Client: The target is 3'-phosphatase 5'-polynucleotide kinase.

Target sequence: MSSFTRRLPPRLHQVSRDKEHSGGRVNYYLAKVEHPRREDQPPYQAECEDIISALGMTFDEGCAFKAIWRSASARTFGGGKAGHDPVYDAQKVQHYGRQMEHVARHKVLSPLEKACTLGTGE

Starting minibinder: QQQETQKLVDIYDRYFPGASTEGVTEDTIILALNELHPEIYRQGLADIPDDVYDELFEARRAGDKARILRIIANLIRAAQETARRRQQ

This is the structural model for those sequences.
């Protein structure tokens, strides 16, 4: 067993998860696409986290996307995540957008991203 | 444990050696999260409740580096637990 695991705090967030919908299975992370743009695509059920995964979204992209998604779901269908606050979701989107802007302006690159740019000679 | 989830631990240790906040900046946190997040999804281990993301948002707003590092470690622990469940 690694020392990393033993130094981690208790899993307090698991208790909250048991009281509410969790993972990608909750109704406010689902959207029925009734009129898909592709001609040969029948209507389908979209899951928010499938899109995050398919696009390989960064952390800040995924978090902003989830906040926009569940805020729109709550507005359109009522209900949604327990304790939902549209102001709070908007604050999250602003925060994550600010982080995305910072990364873009300052060329904050991971080791993988740096490796991809080395082949340009600059 | 799976060798694949060790990649997540290795990422954490690279950005936060010794789980220390020394030298940790906002950029350090951004880079670590943006390397971890796609890898968790690539491994199919994304099963993290929204309240963990909310806690991280609050910790980042507060500039509480020690809390941020603990929450990021919890994201990795949650992914490791998901991997264990899939093996049973």
């Amino acid at each position: 067993m690694s020392s990393f695991t033993r130094r981690l705090p208790p899993r307090l967030h698991q208790v909250s998860r048991d009281k509410e919908h969790s993972g990608g299975r909750v109704n406010y992370y689902l959207a029925k696409v009734e009129h898909p743009r592709r001609e040969d695509q029948p209507p389908y059920q979209a899951e928010c986290e499938d899109i995050i995964s398919a696009l390989g979204m960064t952390f800040d992209e995924g978090c902003a996307f989830k906040a926009i998604w569940r805020s729109a779901s709550a507005r359109t269908f009522g209900g949604g995540k327990a304790g939902h606050d549209p102001v709070y979701d908007a604050q999250k989107v602003q925060h994550y957008g600010r982080q995305m802007e910072h990364v873009a302006r300052h060329k904050v690159l991971s080791p993988l991203e740096k490796a991809c740019t080395l082949g340009t000679g600059e | 444990q799976q060798q694949e989830t060790q990649k997540l631990v290795d990422i954490y240790d690279r950005y936060f050696p010794g789980a220390s906040t020394e030298g940790v900046t906002e950029d350090t946190i951004i880079l670590a999260l943006n390397e971890l997040h796609p890898e968790i999804y690539r491994q199919g281990l994304a099963d993290i409740p929204d309240d963990v993301y909310d806690e991280l948002f609050e910790a980042r707003r507060a500039g509480d580096k020690a809390r941020i590092l603990r929450i990021i470690a919890n994201l990795i622990r949650a992914a490791q637990e998901t991997a264990r469940r899939r093996q049973q």

Consultant: All structures and effects here are computed rather than measured, with each effect drawn from a comparison of predicted interfaces.

Client: What do E58R, R70F and A73R do to the binder?

Consultant: This candidate underperforms in silico. E58R gives up a hydrogen bond to target Y88, A73R loses packing against target F4, and F70 only grazes target R6. The binder also shifts, loosening its hold around target V108.

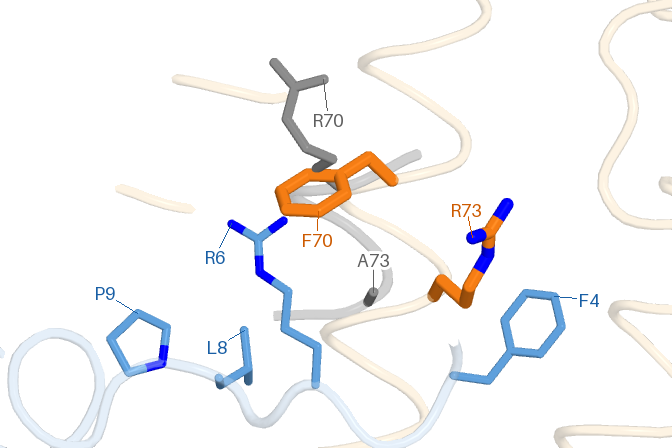
R70F and A73R near target F4 and R6, with old side chains gray, new ones orange and target residues blue. Throughout, dashed lines are the polar contacts of just the one model drawn; the discussion ignores those that don't recur across predictions.

Client: What about D27P and E58L?

Consultant: They are predicted to impair binding severely. The original acids hydrogen-bond to target H102 and Y88, which neither new side chain can do, and no reliable binding arrangement emerges.

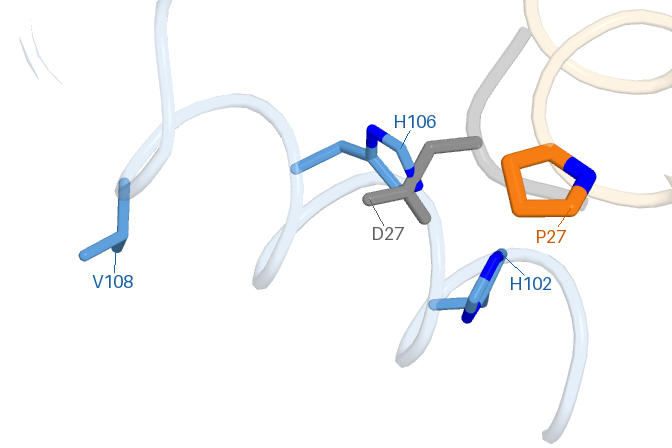
D27P beside target H102, H106 and V108.

Client: And D27L with D47Y?

Consultant: The modelled interface deteriorates sharply. The binder's placement becomes uncertain, perhaps because it sacrifices both D27's hydrogen bond to target H102 and D47's salt bridge to target R17.

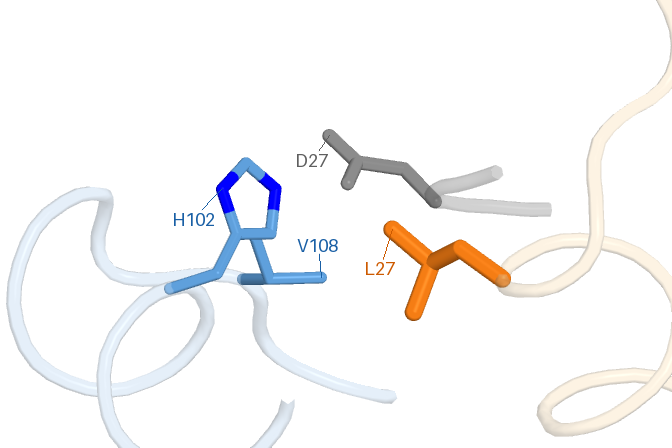
D27L overlaid on the parent pose, near target H102 and V108.

Client: How do V9I and E35A fare?

Consultant: Predicted binding is essentially unchanged, so the parent sequence stays. In helix 1, position 9 loses packing against target F4 while binder D13 gains a salt bridge to target R7, possibly compensating. E35 has little contact to lose.

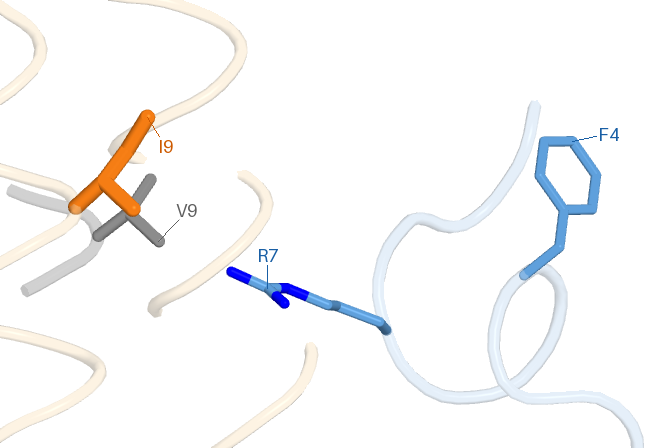
V9I with target F4 and R7.

Client: What happens with D54T and R60Y?

Consultant: The modelled interaction gets much weaker. In the parent sequence, these helix 3 residues form salt bridges, D54 with target K81 and K92, and R60 with target D60. Neutral replacements cannot supply that charge pairing, which may explain why no dependable pose appears.

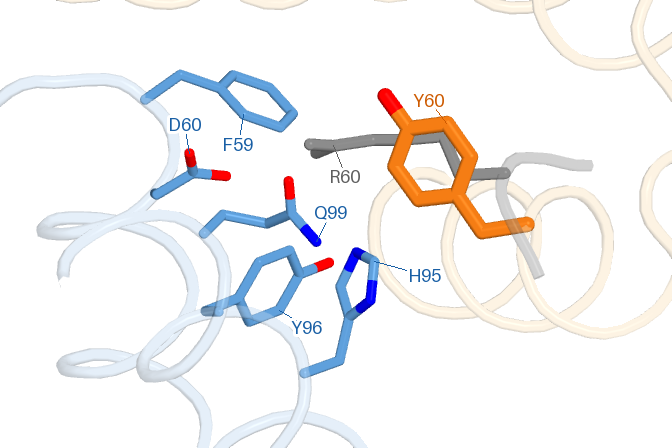
R60Y overlaid on the parent pose, near target D60, H95 and Q99.

Client: And E26I plus E35K?

Consultant: That pair is expected to hurt badly. Isoleucine cannot reproduce E26's hydrogen bond to target Q99, and E35K reverses a charge near target S110 and P111. With the pose unresolved, the cause remains unclear.

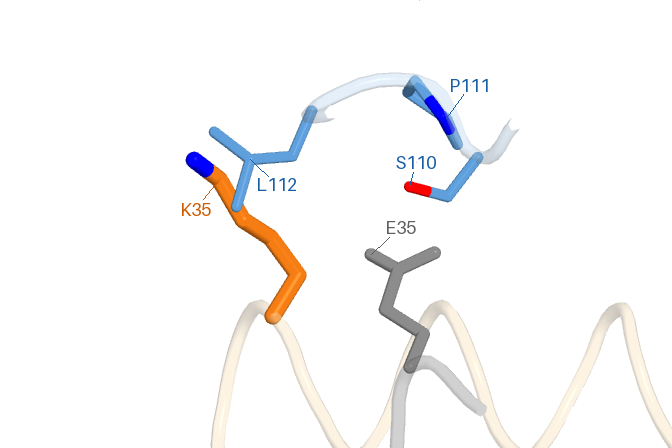
E35K overlaid on the parent pose, beside target S110, P111 and L112.

Client: What comes of I30T and H37W?

Consultant: The modelled interface improves, and this candidate becomes the parent sequence. In helix 2, W37 lies against target F59 as histidine does, though without histidine's backbone hydrogen bonds, while T30 only skims target V103. The binder shifts, bringing its Y53 against target K66. A larger aromatic ring may suit the hydrophobic F59 patch, but the two changes cannot be separated.

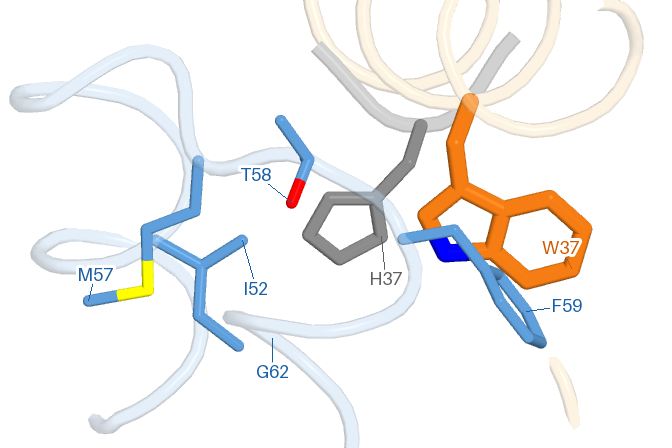
H37W among target I52, M57, T58 and F59.

Client: How about E26T and P38F on that background?

Consultant: This candidate outperforms the parent sequence in silico, so both changes carry forward. P38 hardly reaches target M57, whereas F38 rests against target T58. Position 26 stays marginal to target Q99. The added packing plausibly helps, although binder contacts with target K66 and Y96 lapse.

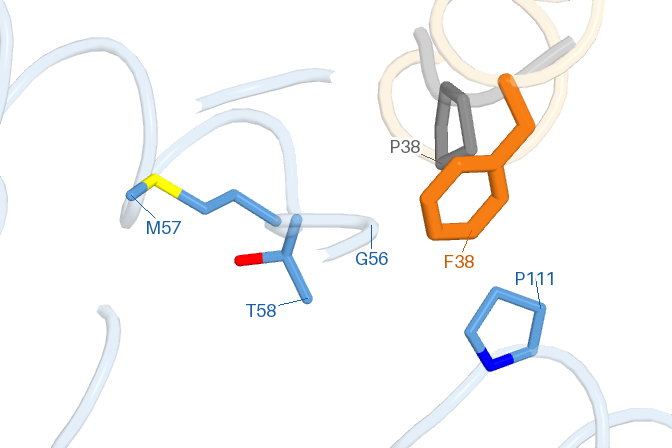
P38F near target G56, M57 and T58.

Client: What do D47N and R60N do?

Consultant: They are predicted to impair binding. Binder D47 has no stable partner by now, so the likelier cost is R60's salt bridge to target D60. The shorter, neutral N60 merely brushes target H95 and Q99.

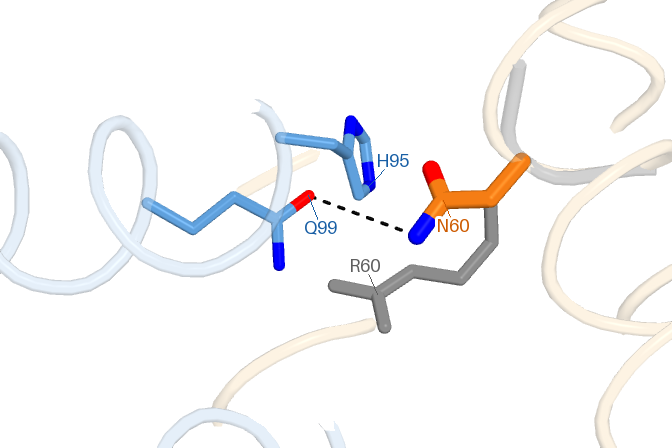
R60N near target H95 and Q99, with the parent overlaid on the new pose.

Client: And W37N with Y53P?

Consultant: The modelled interaction gets weaker. N37 still contacts target F59 and hydrogen-bonds to the target backbone at M57. P53 gains a backbone hydrogen bond to target Y96 but loses tyrosine's packing against target F59 and C63. Reduced aromatic surface, or proline straining helix 3, could be responsible.

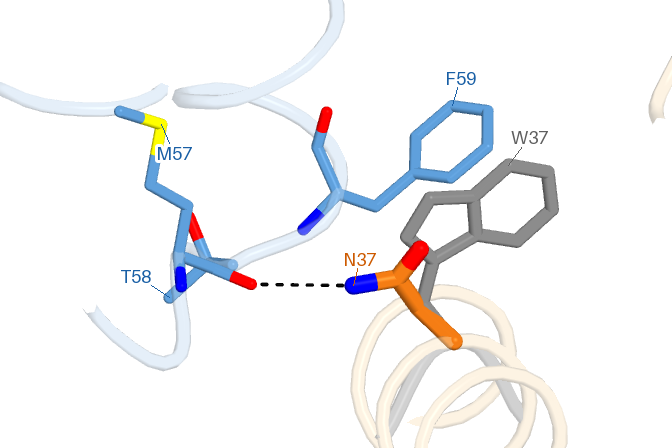
W37N near target M57, T58 and F59, with the parent overlaid on the new pose.

Client: What about T30E, F38W and D54I?

Consultant: This candidate underperforms heavily in silico, with no trustworthy placement. D54I removes the salt bridge to target K92, T30E puts an acid near target D60, and F38W adds bulk by target T58. Any of these might contribute.

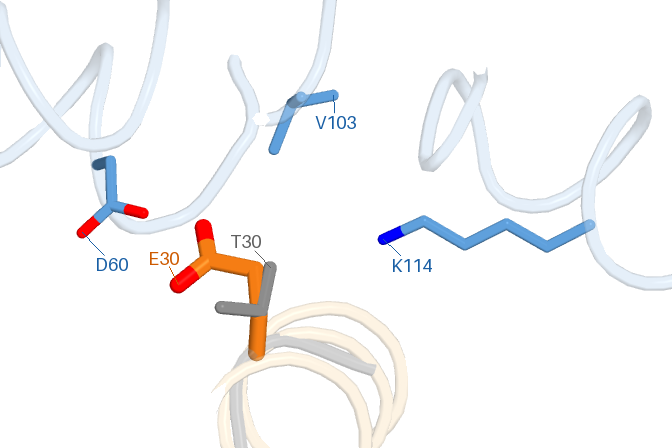
T30E overlaid on the parent pose, near target D60, V103 and K114.

Client: How do D47H and Y53F compare?

Consultant: They come out about level in silico and are not kept. Position 47 remains unengaged, and F53 preserves the packing against target F59 and C63. That suggests the ring matters more than the hydroxyl, although hydrogen bonds to target E49 and Y28 disappear elsewhere.

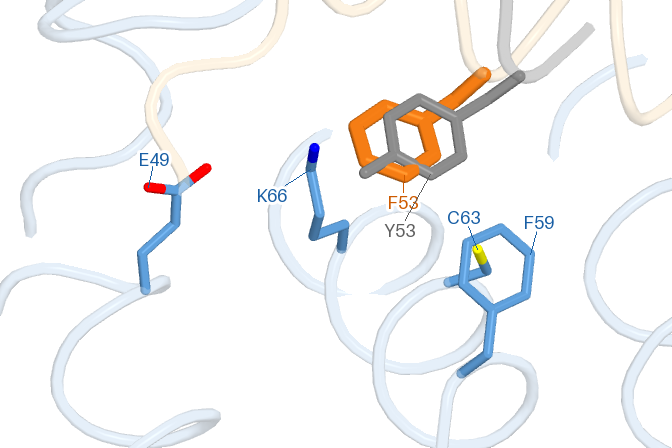
Y53F beside target F59, C63 and K66.

Client: And A46G, D54H and R60A?

Consultant: These are expected to hurt greatly. The side chains bridging to target K92 and D60 are both gone, and the binder again lacks a credible pose. Its loop residue A46 has little contact to lose, though glycine may add flexibility.

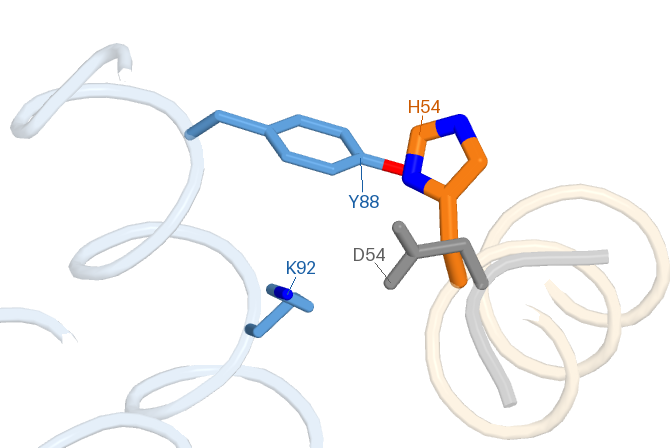
D54H overlaid on the parent pose, near target Y88 and K92.

Client: What follows from L33R, Y41F and R61K?

Consultant: The modelled interface deteriorates. R33 keeps contact with target F59 and even adds a salt bridge to target D60, but F41 loses the hydrogen bond to target E49, and position 61 loses its faint contacts. Charge may fit poorly beside F59, though the contacts don't settle it.

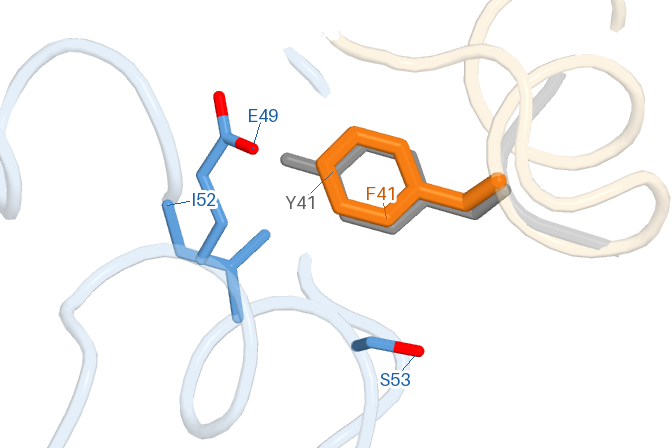
Y41F near target E49, I52 and S53, with the parent overlaid on the new pose.

Client: What if Y41F comes with P49D and N74R?

Consultant: That combination is predicted to improve binding and becomes the parent sequence. F41 again loses the hydrogen bond while still lying against target E49, I52 and S53. Binder D49 just grazes target S22 and G23, and R74 has no stable partner. Elsewhere, binder Y53 leaves target C63, while D54 regains its salt bridge to target K81. That bridge may help, but no single change can take the credit.

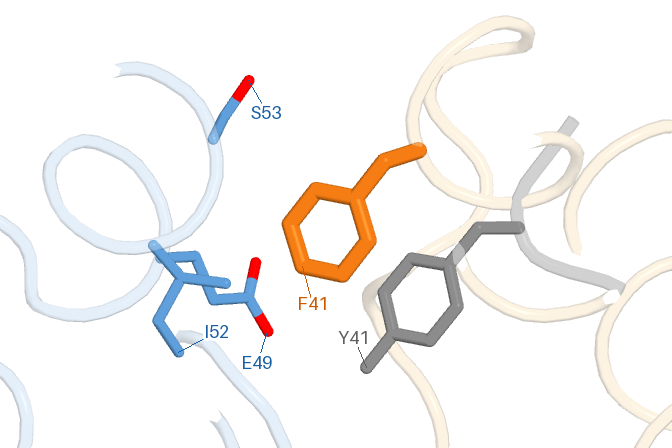
Y41F with target E49, I52 and S53.

Client: And N34Y, F41W and R60V?

Consultant: The modelled interaction gets weaker. Y34 trades a hydrogen bond to target F59's backbone for one to target D60 and broader packing. However, V60 cannot form the salt bridge, W41 loses target E49, and binder W37 and F38 lose contacts, perhaps crowded by the larger rings.

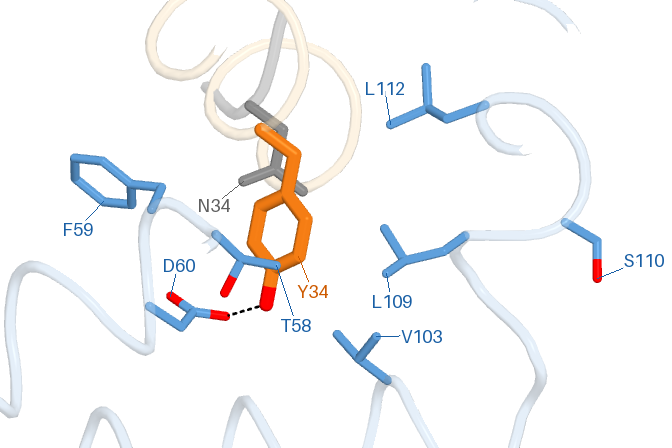
N34Y among target T58, F59, D60 and L109.

Client: Which design is best overall?

Consultant: The one carrying E26T, I30T, H37W, P38F, Y41F, P49D and N74R. It far outperforms the start in silico, and its interface is predicted with confidence.

Final sequence: QQQETQKLVDIYDRYFPGASTEGVTTDTITLALNELWFEIFRQGLADIDDDVYDELFEARRAGDKARILRIIARLIRAAQETARRRQQ

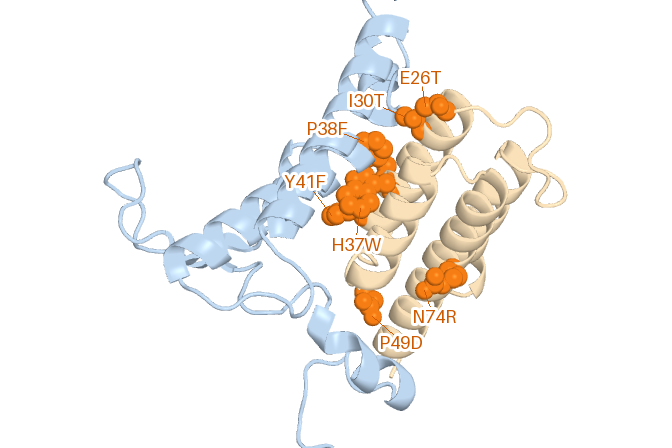
The final complex, with the target pale blue, the binder pale orange and side chains that differ from the start as orange spheres.

Client: What does this target want from a binder?

Consultant: The predictions favor hydrophobic cover around target F59, supplied by binder L33, W37, Y53 and L56, with N34 and W37 hydrogen-bonding to the nearby target backbone. Binder aromatics extend that cover: F38 against target M57 and T58, F41 against target I52, and F57 against target Y88 and H95.

They also favor complementary charges along helix 3. Binder D50 pairs with target K66 and R70, D51 with target K81, D54 with target K81 and K92, and R60 with target D60. Binder D27 and E58 add hydrogen bonds to target H102 and Y88.

The predictions argue against replacing binder D27, D54, E58 or R60, or introducing arginine at 33 or proline at 53. Each of those changes comes bundled with others, so its individual cost remains an inference.